Nanobody designs against a RelE/ParE family toxin

Target, a type II toxin-antitoxin system RelE/ParE family toxin from Myxococcota: MTTVVVVADAEEQLTEIVHWWFEHRREAPMLVLEEFERCVTLLEHTPDVGTSFRRARIPGVRRVLLGRTKHFVYYVHDAAHDVVYVIAVWGAPLGGDPLLRTPR

Starting nanobody binder, numbered sequentially along the chain: QVQLQESGGGLVQPGGSLRLSCAASGSTPNIRKMGWYRQAPGKQREQVATIYISGLMKYADSVKGRFTISRDNAKNTVYLQMNSLKPEDTAVYYCNAIRLVGALIAEVSWGQGTQVTVSS

Predicted complex (target, then binder):
């Protein structure tokens, strides 16, 4: 089972998204957090499931679409150490790509 | 380096409760998550509950609704409240912490484990 680590920048993005969803999607205020939780489980068992995302400055970036909330989870799989690093969470409706660079 | 100290294991009857504690010490800045894994004899170690620094929590399906993870950030301590315990919860429970020590470089720390036995 692969270890999933959410880096600081991605945690900040997720926190903002969860807060926004809680305030503005009152019929399903926890949905984005629930989808993210399921995505973490998916990545723990199937770390290479995401599609390659080649516009990143970091090599090997993949992403998974959260189908209900339309956010992408961007990650890198370090297969040698059996770790997935979630490096960004970004909404597909925003129409752009997040700035992906070496996480802090 | 992060050192993890577990406590709270023991023998309990089915339907009973236990509360596990895991205190982190040492190089605790940049811990991104802490959590609990368990390993029963002859089985692989499995994730039980995880809490991220953001407050995101994740549970194994077999424990949802019965177990609750919580964190005291001031003490760098996580707790696992285990209610409605079943014989199949019998295992050694390990505390785990993940710390970032560089760009995409994780340090994984494990406790020594605490035995939980659910038996009549």
């Amino acid at each position: 089972m692969t270890t999933v680590v959410v880096v600081a920048d991605a945690e900040e993005q997720l926190t903002e998204i969860v807060h926004w969803w809680f305030e503005h999607r009152r019929e399903a205020p926890m949905l984005v957090l629930e989808e993210f939780e399921r995505c973490v489980t998916l990545l723990e068992h199937t770390p290479d499931v995401g599609t390659s995302f080649r516009r990143a400055r970091i090599p090997g970036v993949r992403r998974v679409l959260l189908g209900r909330t339309k956010h992408f989870v961007y990650y890198v799989h370090d297969a040698a150490h059996d770790v997935v690093y979630v490096i960004a969470v970004w909404g597909a409706p925003l129409g752009g790509d997040p700035l992906l660079r070496t996480p802090r | 380096q992060v050192q993890l100290q577990e406590s709270g294991g023991g023998l309990v009857q089915p339907g009973g409760s236990l509360r596990l504690s895991c205190a982190a010490s040492g190089s605790t800045p940049n811990i991104r998550k802490m959590g609990w894994y368990r390993q029963a004899p002859g089985k692989q170690r499995e994730q039980v509950a995880t809490i991220y620094i953001s407050g995101l929590m994740k549970y194994a399906d077999s424990v949802k609704g019965r177990f609750t993870i919580s964190r005291d950030n001031a003490k760098n301590t996580v707790y696992l409240q285990m209610n409605s315990l079943k014989p199949e919860d019998t295992a050694v429970y390990y505390c785990n912490a993940i710390r970032l020590v560089g760009a995409l470089i994780a340090e994984v720390s494990w406790g020594q484990g605490t035995q939980v036995t659910v038996s009549s």

All structures and effects on binding come from a model's predictions, not from measurements.

Design 1. Q: Good or bad for predicted binding: S54W? A: Neither. Ser54, in the binder's CDR2, rests against target Glu11 and makes a backbone hydrogen bond to it. Tryptophan reaches target Leu14 as well as Glu11 but gives up that bond, so gain and loss may cancel. The starting binder remains the parent sequence.

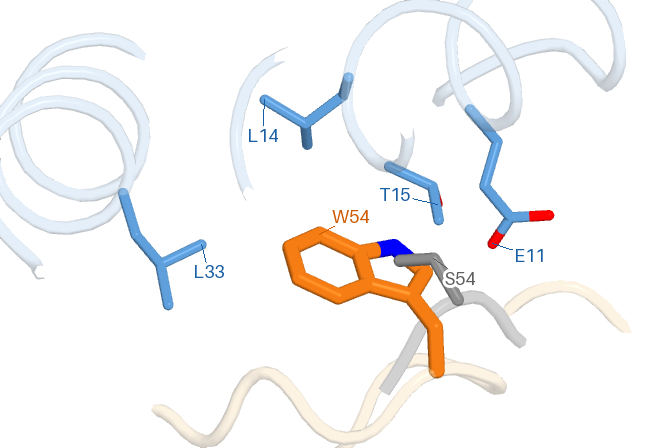
S54W near target Glu11, Leu14, Thr15 and Leu33, with the old side chain gray, the new one orange and target residues blue. Here and below, any dashes link polar atoms that lie close in one sampled model; a bond that most other predictions lack is treated as absent in the text.

Design 2. Q: Is I105T predicted to weaken or strengthen the binder's association with the target? A: It does neither. Isoleucine and threonine at this CDR3 position both only graze target Tyr85, so the added polarity probably matters little. The mutation is dropped.

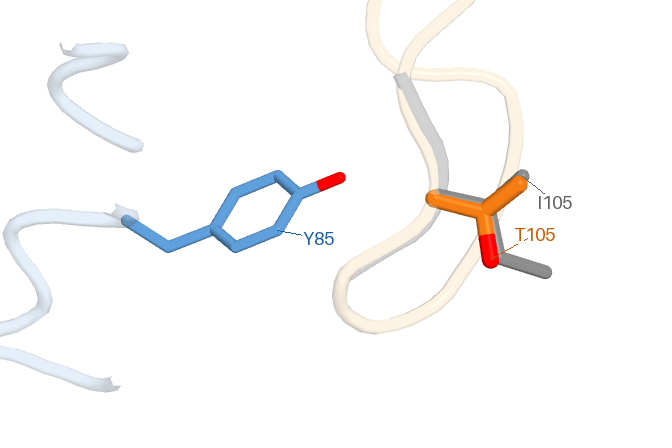
I105T beside target Tyr85.

Design 3. Q: K33I and the parent sequence are predicted to bind about equally. True or false? A: False; the variant does worse and is dropped. Binder Lys33, in CDR1, hydrogen-bonds to the backbone of target Val4, a strand residue. Isoleucine's side chain cannot do this, and the model finds no reliable binding arrangement.

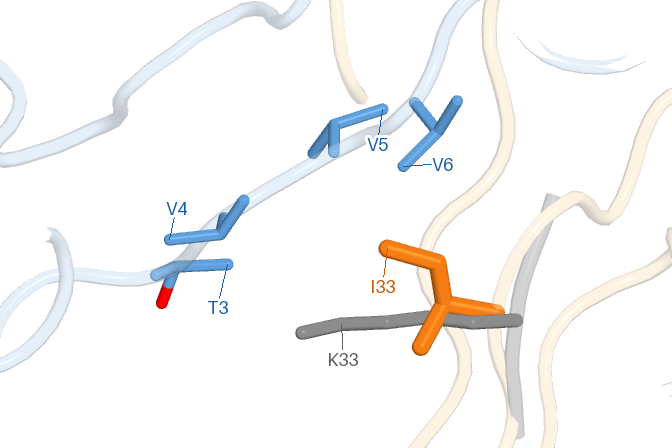
K33I overlaid on the parent's pose, with target Thr3, Val4, Val5 and Val6.

Design 4. Q: Is Y52V good or bad for modelled binding? A: Bad, and it is discarded. The binder's CDR2 Tyr52 lies against target Val6. Valine may be too short to replace the ring, though the variant's placement is too uncertain to show this.

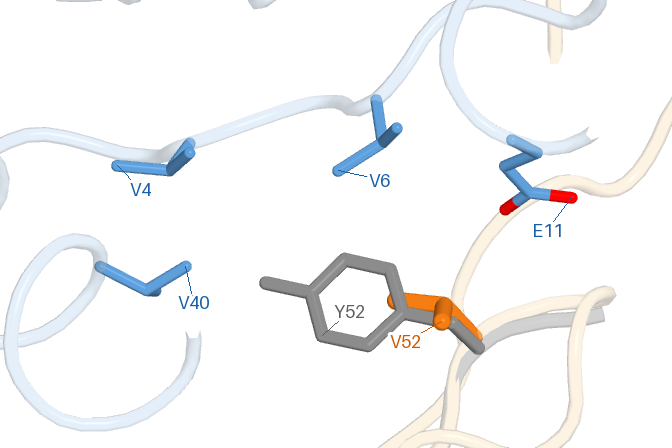
Y52V overlaid on the parent's pose, with target Val4, Val6, Glu11 and Val40.

Design 5. Q: Does R32K weaken or strengthen the predicted association? A: It weakens it, so arginine stays. Binder Arg32, in CDR1, touches target Ala8 and forms a salt bridge with Glu11. Lysine keeps the charge yet yields no dependable pose, suggesting that arginine's reach or broad guanidinium group matters too.

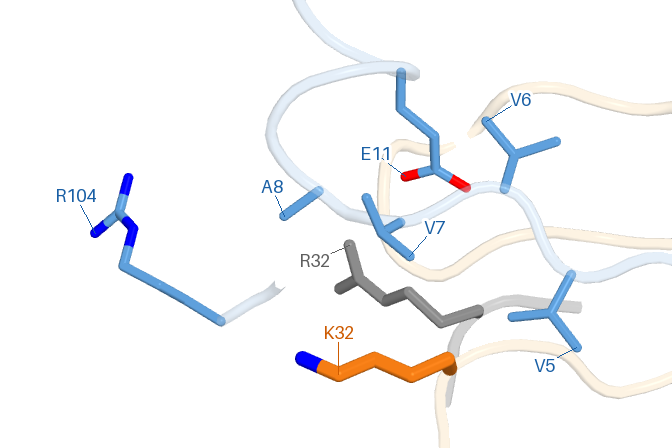
R32K with target Val5, Val6, Val7, Ala8, Glu11 and Arg104.

Design 6. Q: K33M matches the parent sequence in predicted binding. True or false? A: False; it falls short and is set aside. Methionine is long and flexible like lysine but lacks the amine to bond with target Val4's backbone. The complex becomes uncertain, so shape alone seems insufficient.

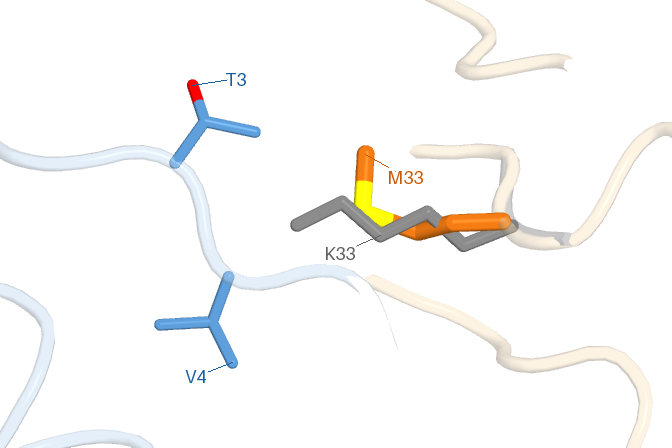
K33M overlaid on the parent's pose, with target Thr3 and Val4.

Design 7. Q: Good or bad for computed binding: K33A? A: Bad. Alanine removes most of the side chain that reaches target Val4, and no trustworthy pose emerges. Small, branched and long replacements all do worse, pointing to the lost amine rather than crowding. Lys33 is retained.

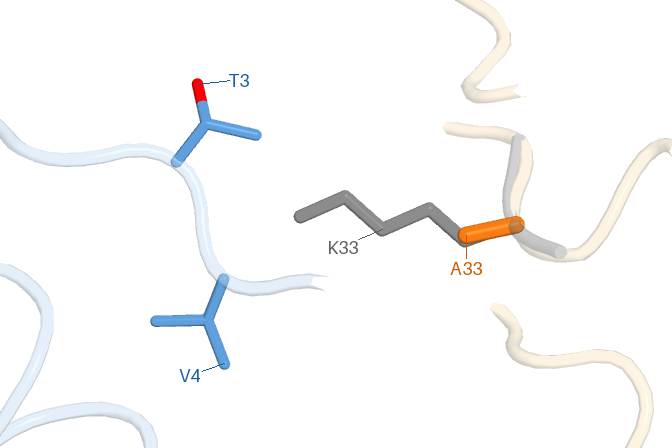
K33A overlaid on the parent's pose, with target Thr3 and Val4.

Design 8. Q: Is R32A expected to weaken or strengthen the association? A: It weakens it. Alanine has neither the charge to pair with target Glu11 nor arginine's length for covering Ala8, and the binder cannot be placed with confidence. The parent sequence is unchanged.

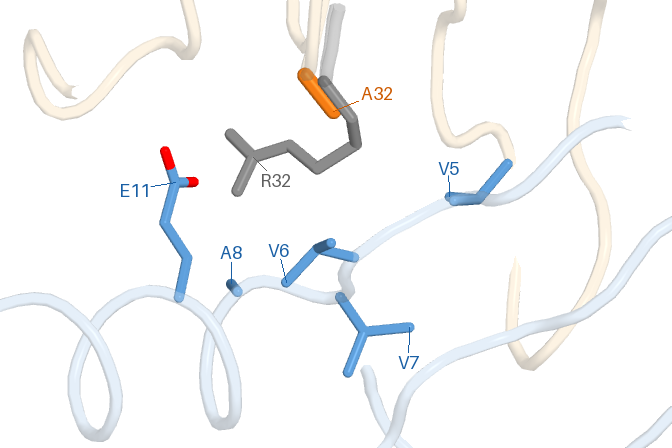
R32A with target Val5, Val6, Val7, Ala8 and Glu11.

Design 9. Q: I53R+A103P and the parent sequence have about equal predicted binding. True or false? A: False; the variant does better and becomes the parent sequence. In the binder's CDR2, Arg53 settles against target Glu11, which isoleucine only brushed. In CDR3, Pro103 turns alanine's glancing contact with target Thr102 into firm packing and may stiffen the loop. Binder Tyr52 also gains a hydrogen bond to target Val4's backbone, while some packing elsewhere is lost. Neither mutation can be credited alone.

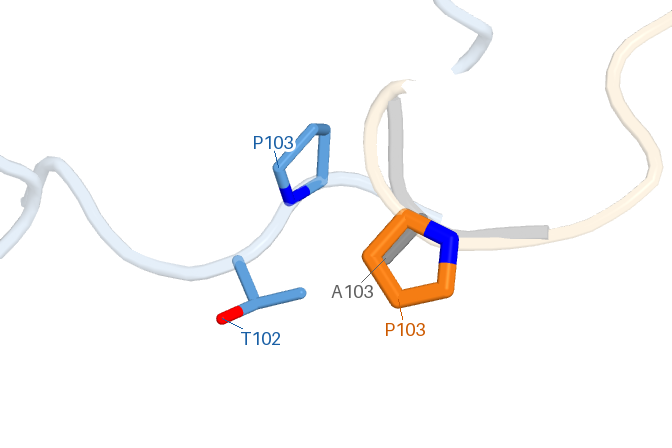
A103P beside target Thr102 and Pro103.

Design 10. Q: In this parent sequence, is S54W good or bad for predicted binding? A: Neither, so it is not kept. Serine here only skims target Glu11 and Leu14, whereas tryptophan presses on Val6, Glu11 and Phe36. Binder Tyr52 loses its own contact with Val6, however, so one ring may simply be standing in for another.

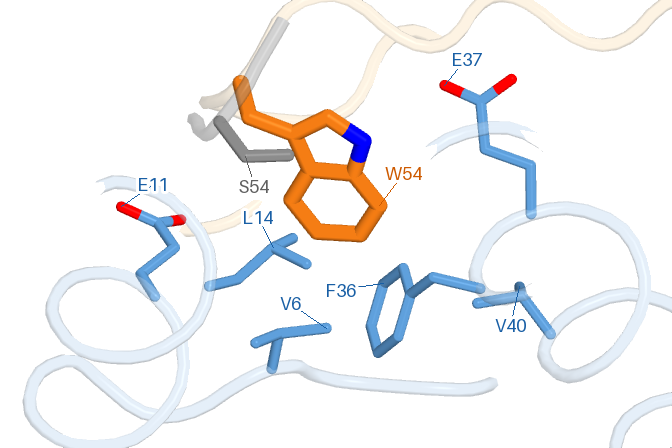
S54W with target Val6, Glu11, Leu14, Phe36, Glu37 and Val40.

Design 11. Q: Does K58R weaken or strengthen the modelled association? A: It strengthens it and is carried forward. Both residues at this CDR2 position touch target Val40, hydrogen-bond to Thr41 and form a salt bridge with Glu44. Lysine's salt bridge with target Glu37 becomes packing, and binder Arg53 gains a backbone hydrogen bond to Glu11. Arginine's broader charged tip may fit this acidic helix face better.

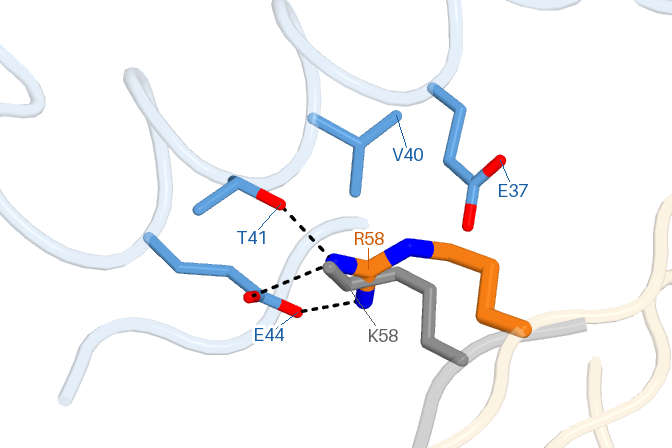
K58R with target Glu37, Val40, Thr41 and Glu44.

Design 12. Q: K33I is predicted to bind about as well as the updated parent sequence. True or false? A: False; it does far worse and is dropped. Again there is no credible pose without the lysine that bonds to target Val4's backbone. The intervening mutations apparently cannot compensate.

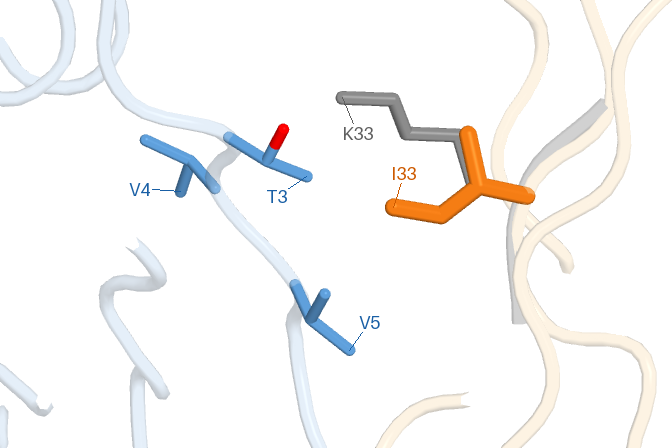
K33I overlaid on the parent's pose, with target Thr3, Val4 and Val5.

Design 13. Q: Good or bad for predicted binding: P29F? A: Good, and it joins the parent sequence. Neither proline nor phenylalanine at this CDR1 position touches the target consistently, so direct contacts do not explain the gain. Elsewhere, binder Ser54 gains hydrogen bonds to target Glu11 while Tyr52 loses its bond to Val4. A change in loop shape is one possibility.

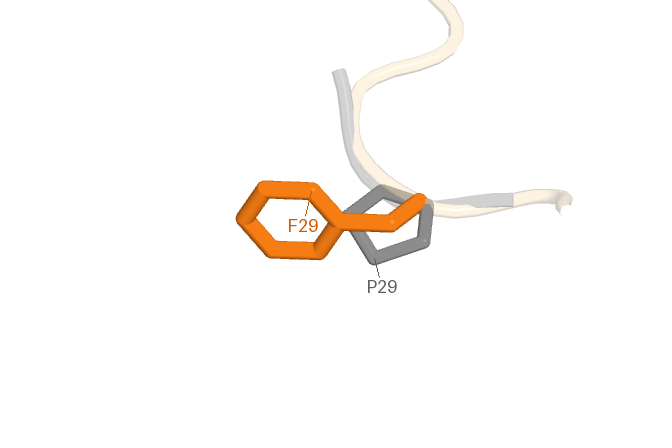
P29F, with no target residue close enough to be drawn.

Design 14. Q: Is L104Y predicted to weaken or strengthen the association? A: It weakens it greatly, and leucine stays. Both residues at this CDR3 position sit against target Val76, Tyr85 and Pro103, with a backbone hydrogen bond to Tyr85. Binder Ile105 even adds such a bond. The contacts leave the drop unexplained, though a larger, more polar ring may suit this hydrophobic patch poorly.

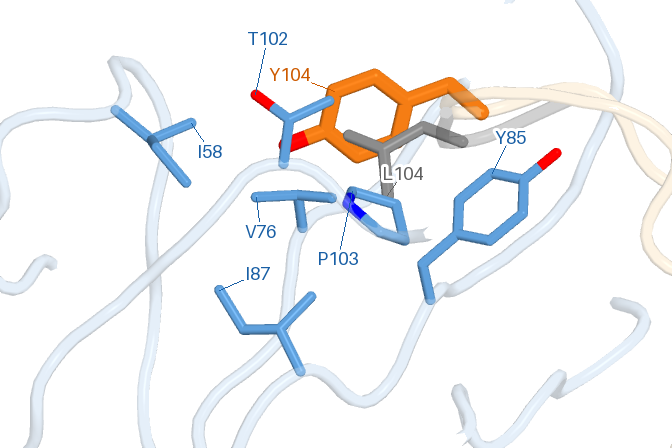
L104Y with target Ile58, Val76, Tyr85, Ile87, Thr102 and Pro103.

Design 15. Q: R53H+S54W and the parent sequence are expected to bind about equally. True or false? A: False; the variant does better and is the new parent sequence. Binder His53 packs against and hydrogen-bonds to target Glu11, replacing Arg53's backbone bond. Trp54 trades serine's hydrogen bonds to Glu11 for packing across target Val6, Glu11, Leu14 and Phe36. Histidine may supply the polar contact while tryptophan covers hydrophobic surface. S54W alone made little difference in earlier parents and R53H is untested alone, so the credit belongs to the pair.

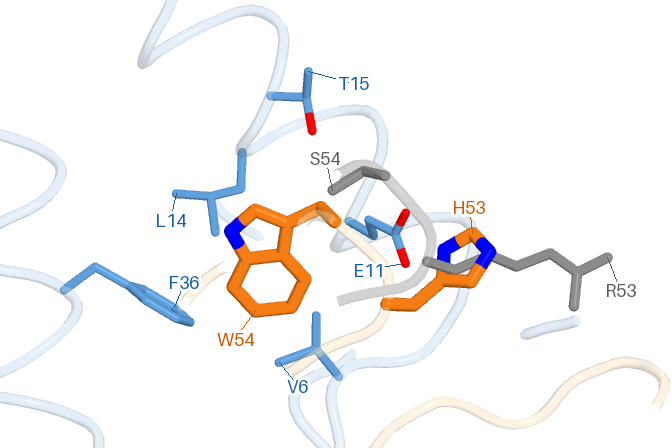
R53H+S54W with target Val6, Glu11, Leu14, Thr15 and Phe36.

Design 16. Q: Is R58K good or bad for computed binding? A: Very bad, so it is discarded. Lysine keeps the bonds to target Thr41 and Glu44 but not arginine's packing on Val40. Binder Tyr52 also loses its hold on target Val4 and Val6. As in design 11, charge alone does not seem to account for arginine's value.

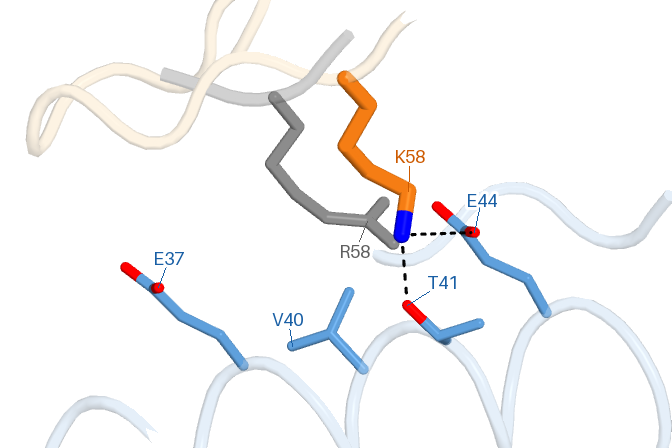
R58K with target Glu37, Val40, Thr41 and Glu44.

Design 17. Q: Does L56A weaken or strengthen the predicted association? A: It weakens it sharply and is not kept. The binder's CDR2 Leu56 leans on target Glu37, which alanine scarcely reaches. Binder Lys33 swaps its bond to target Val4 for one to Thr3, and Tyr52 picks up Val40 and Glu44. Leucine's bulk may therefore help set the binder's position.

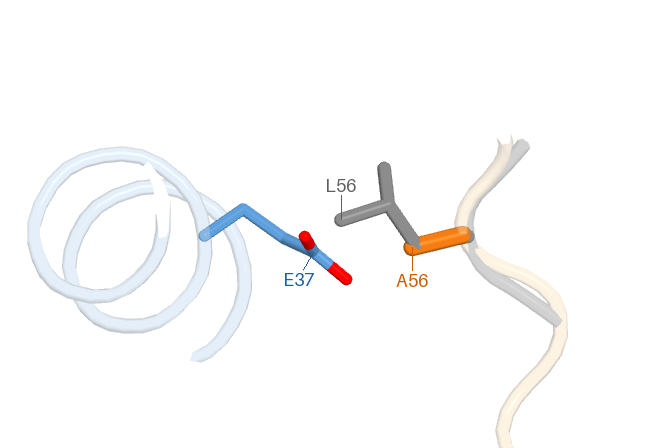
L56A beside target Glu37, with the parent binder overlaid on the new pose.

Design 18. Q: R32E+W54L and the parent sequence are about equal in predicted binding. True or false? A: False; the variant does far worse and is dropped. Binder Glu32 keeps the hydrogen bond to target Val6's backbone but puts a negative charge beside Glu11, where arginine made a salt bridge. Leu54 contacts target Glu11 and Glu12, abandoning tryptophan's cover of Val6, Leu14 and Phe36. Repulsion and lost packing are both plausible causes and cannot be separated here.

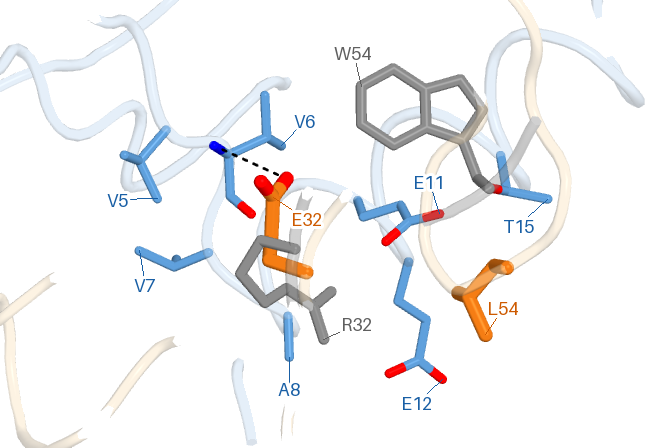
R32E+W54L with target Val5, Val6, Val7, Ala8, Glu11, Glu12 and Thr15.

The best overall is design 15, which differs from the start by P29F+R53H+S54W+K58R+A103P. It has a confidently modelled interface and is predicted to bind far better than the starting nanobody.

Its sequence is: QVQLQESGGGLVQPGGSLRLSCAASGSTFNIRKMGWYRQAPGKQREQVATIYHWGLMRYADSVKGRFTISRDNAKNTVYLQMNSLKPEDTAVYYCNAIRLVGPLIAEVSWGQGTQVTVSS

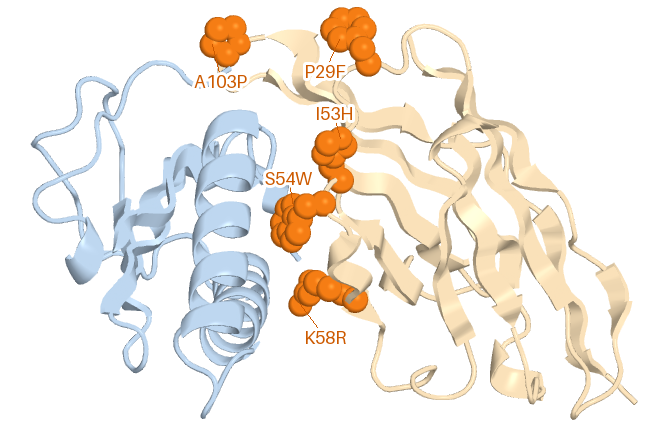
The final complex, with the target pale blue, the binder pale orange and the side chains that differ from the start as orange spheres.

Along the target's Thr3 to Val6 strand, the predictions favor binder Lys33 as a hydrogen-bond donor and Tyr52 as a large ring, with Ile98 and Leu100, both untested, adding hydrophobic packing. At target Glu11 and Glu44 they favor arginine at binder positions 32 and 58. His53 and Trp54 are favored together, bonding to target Glu11 and covering the patch around Leu14 and Phe36, with Leu56 providing bulk against Glu37. Near target Tyr85 they favor leucine at binder position 104, whose backbone bonds to that tyrosine, as does Ala106's. Binder Phe29 helps for unclear reasons, Pro103 helps only as far as its paired design shows, and position 105 tolerates threonine.

The predictions argue against lysine in place of either arginine, nonpolar residues at binder position 33, small side chains at 32, 52 or 56, tyrosine at 104 and, probably, negative charge facing target Glu11.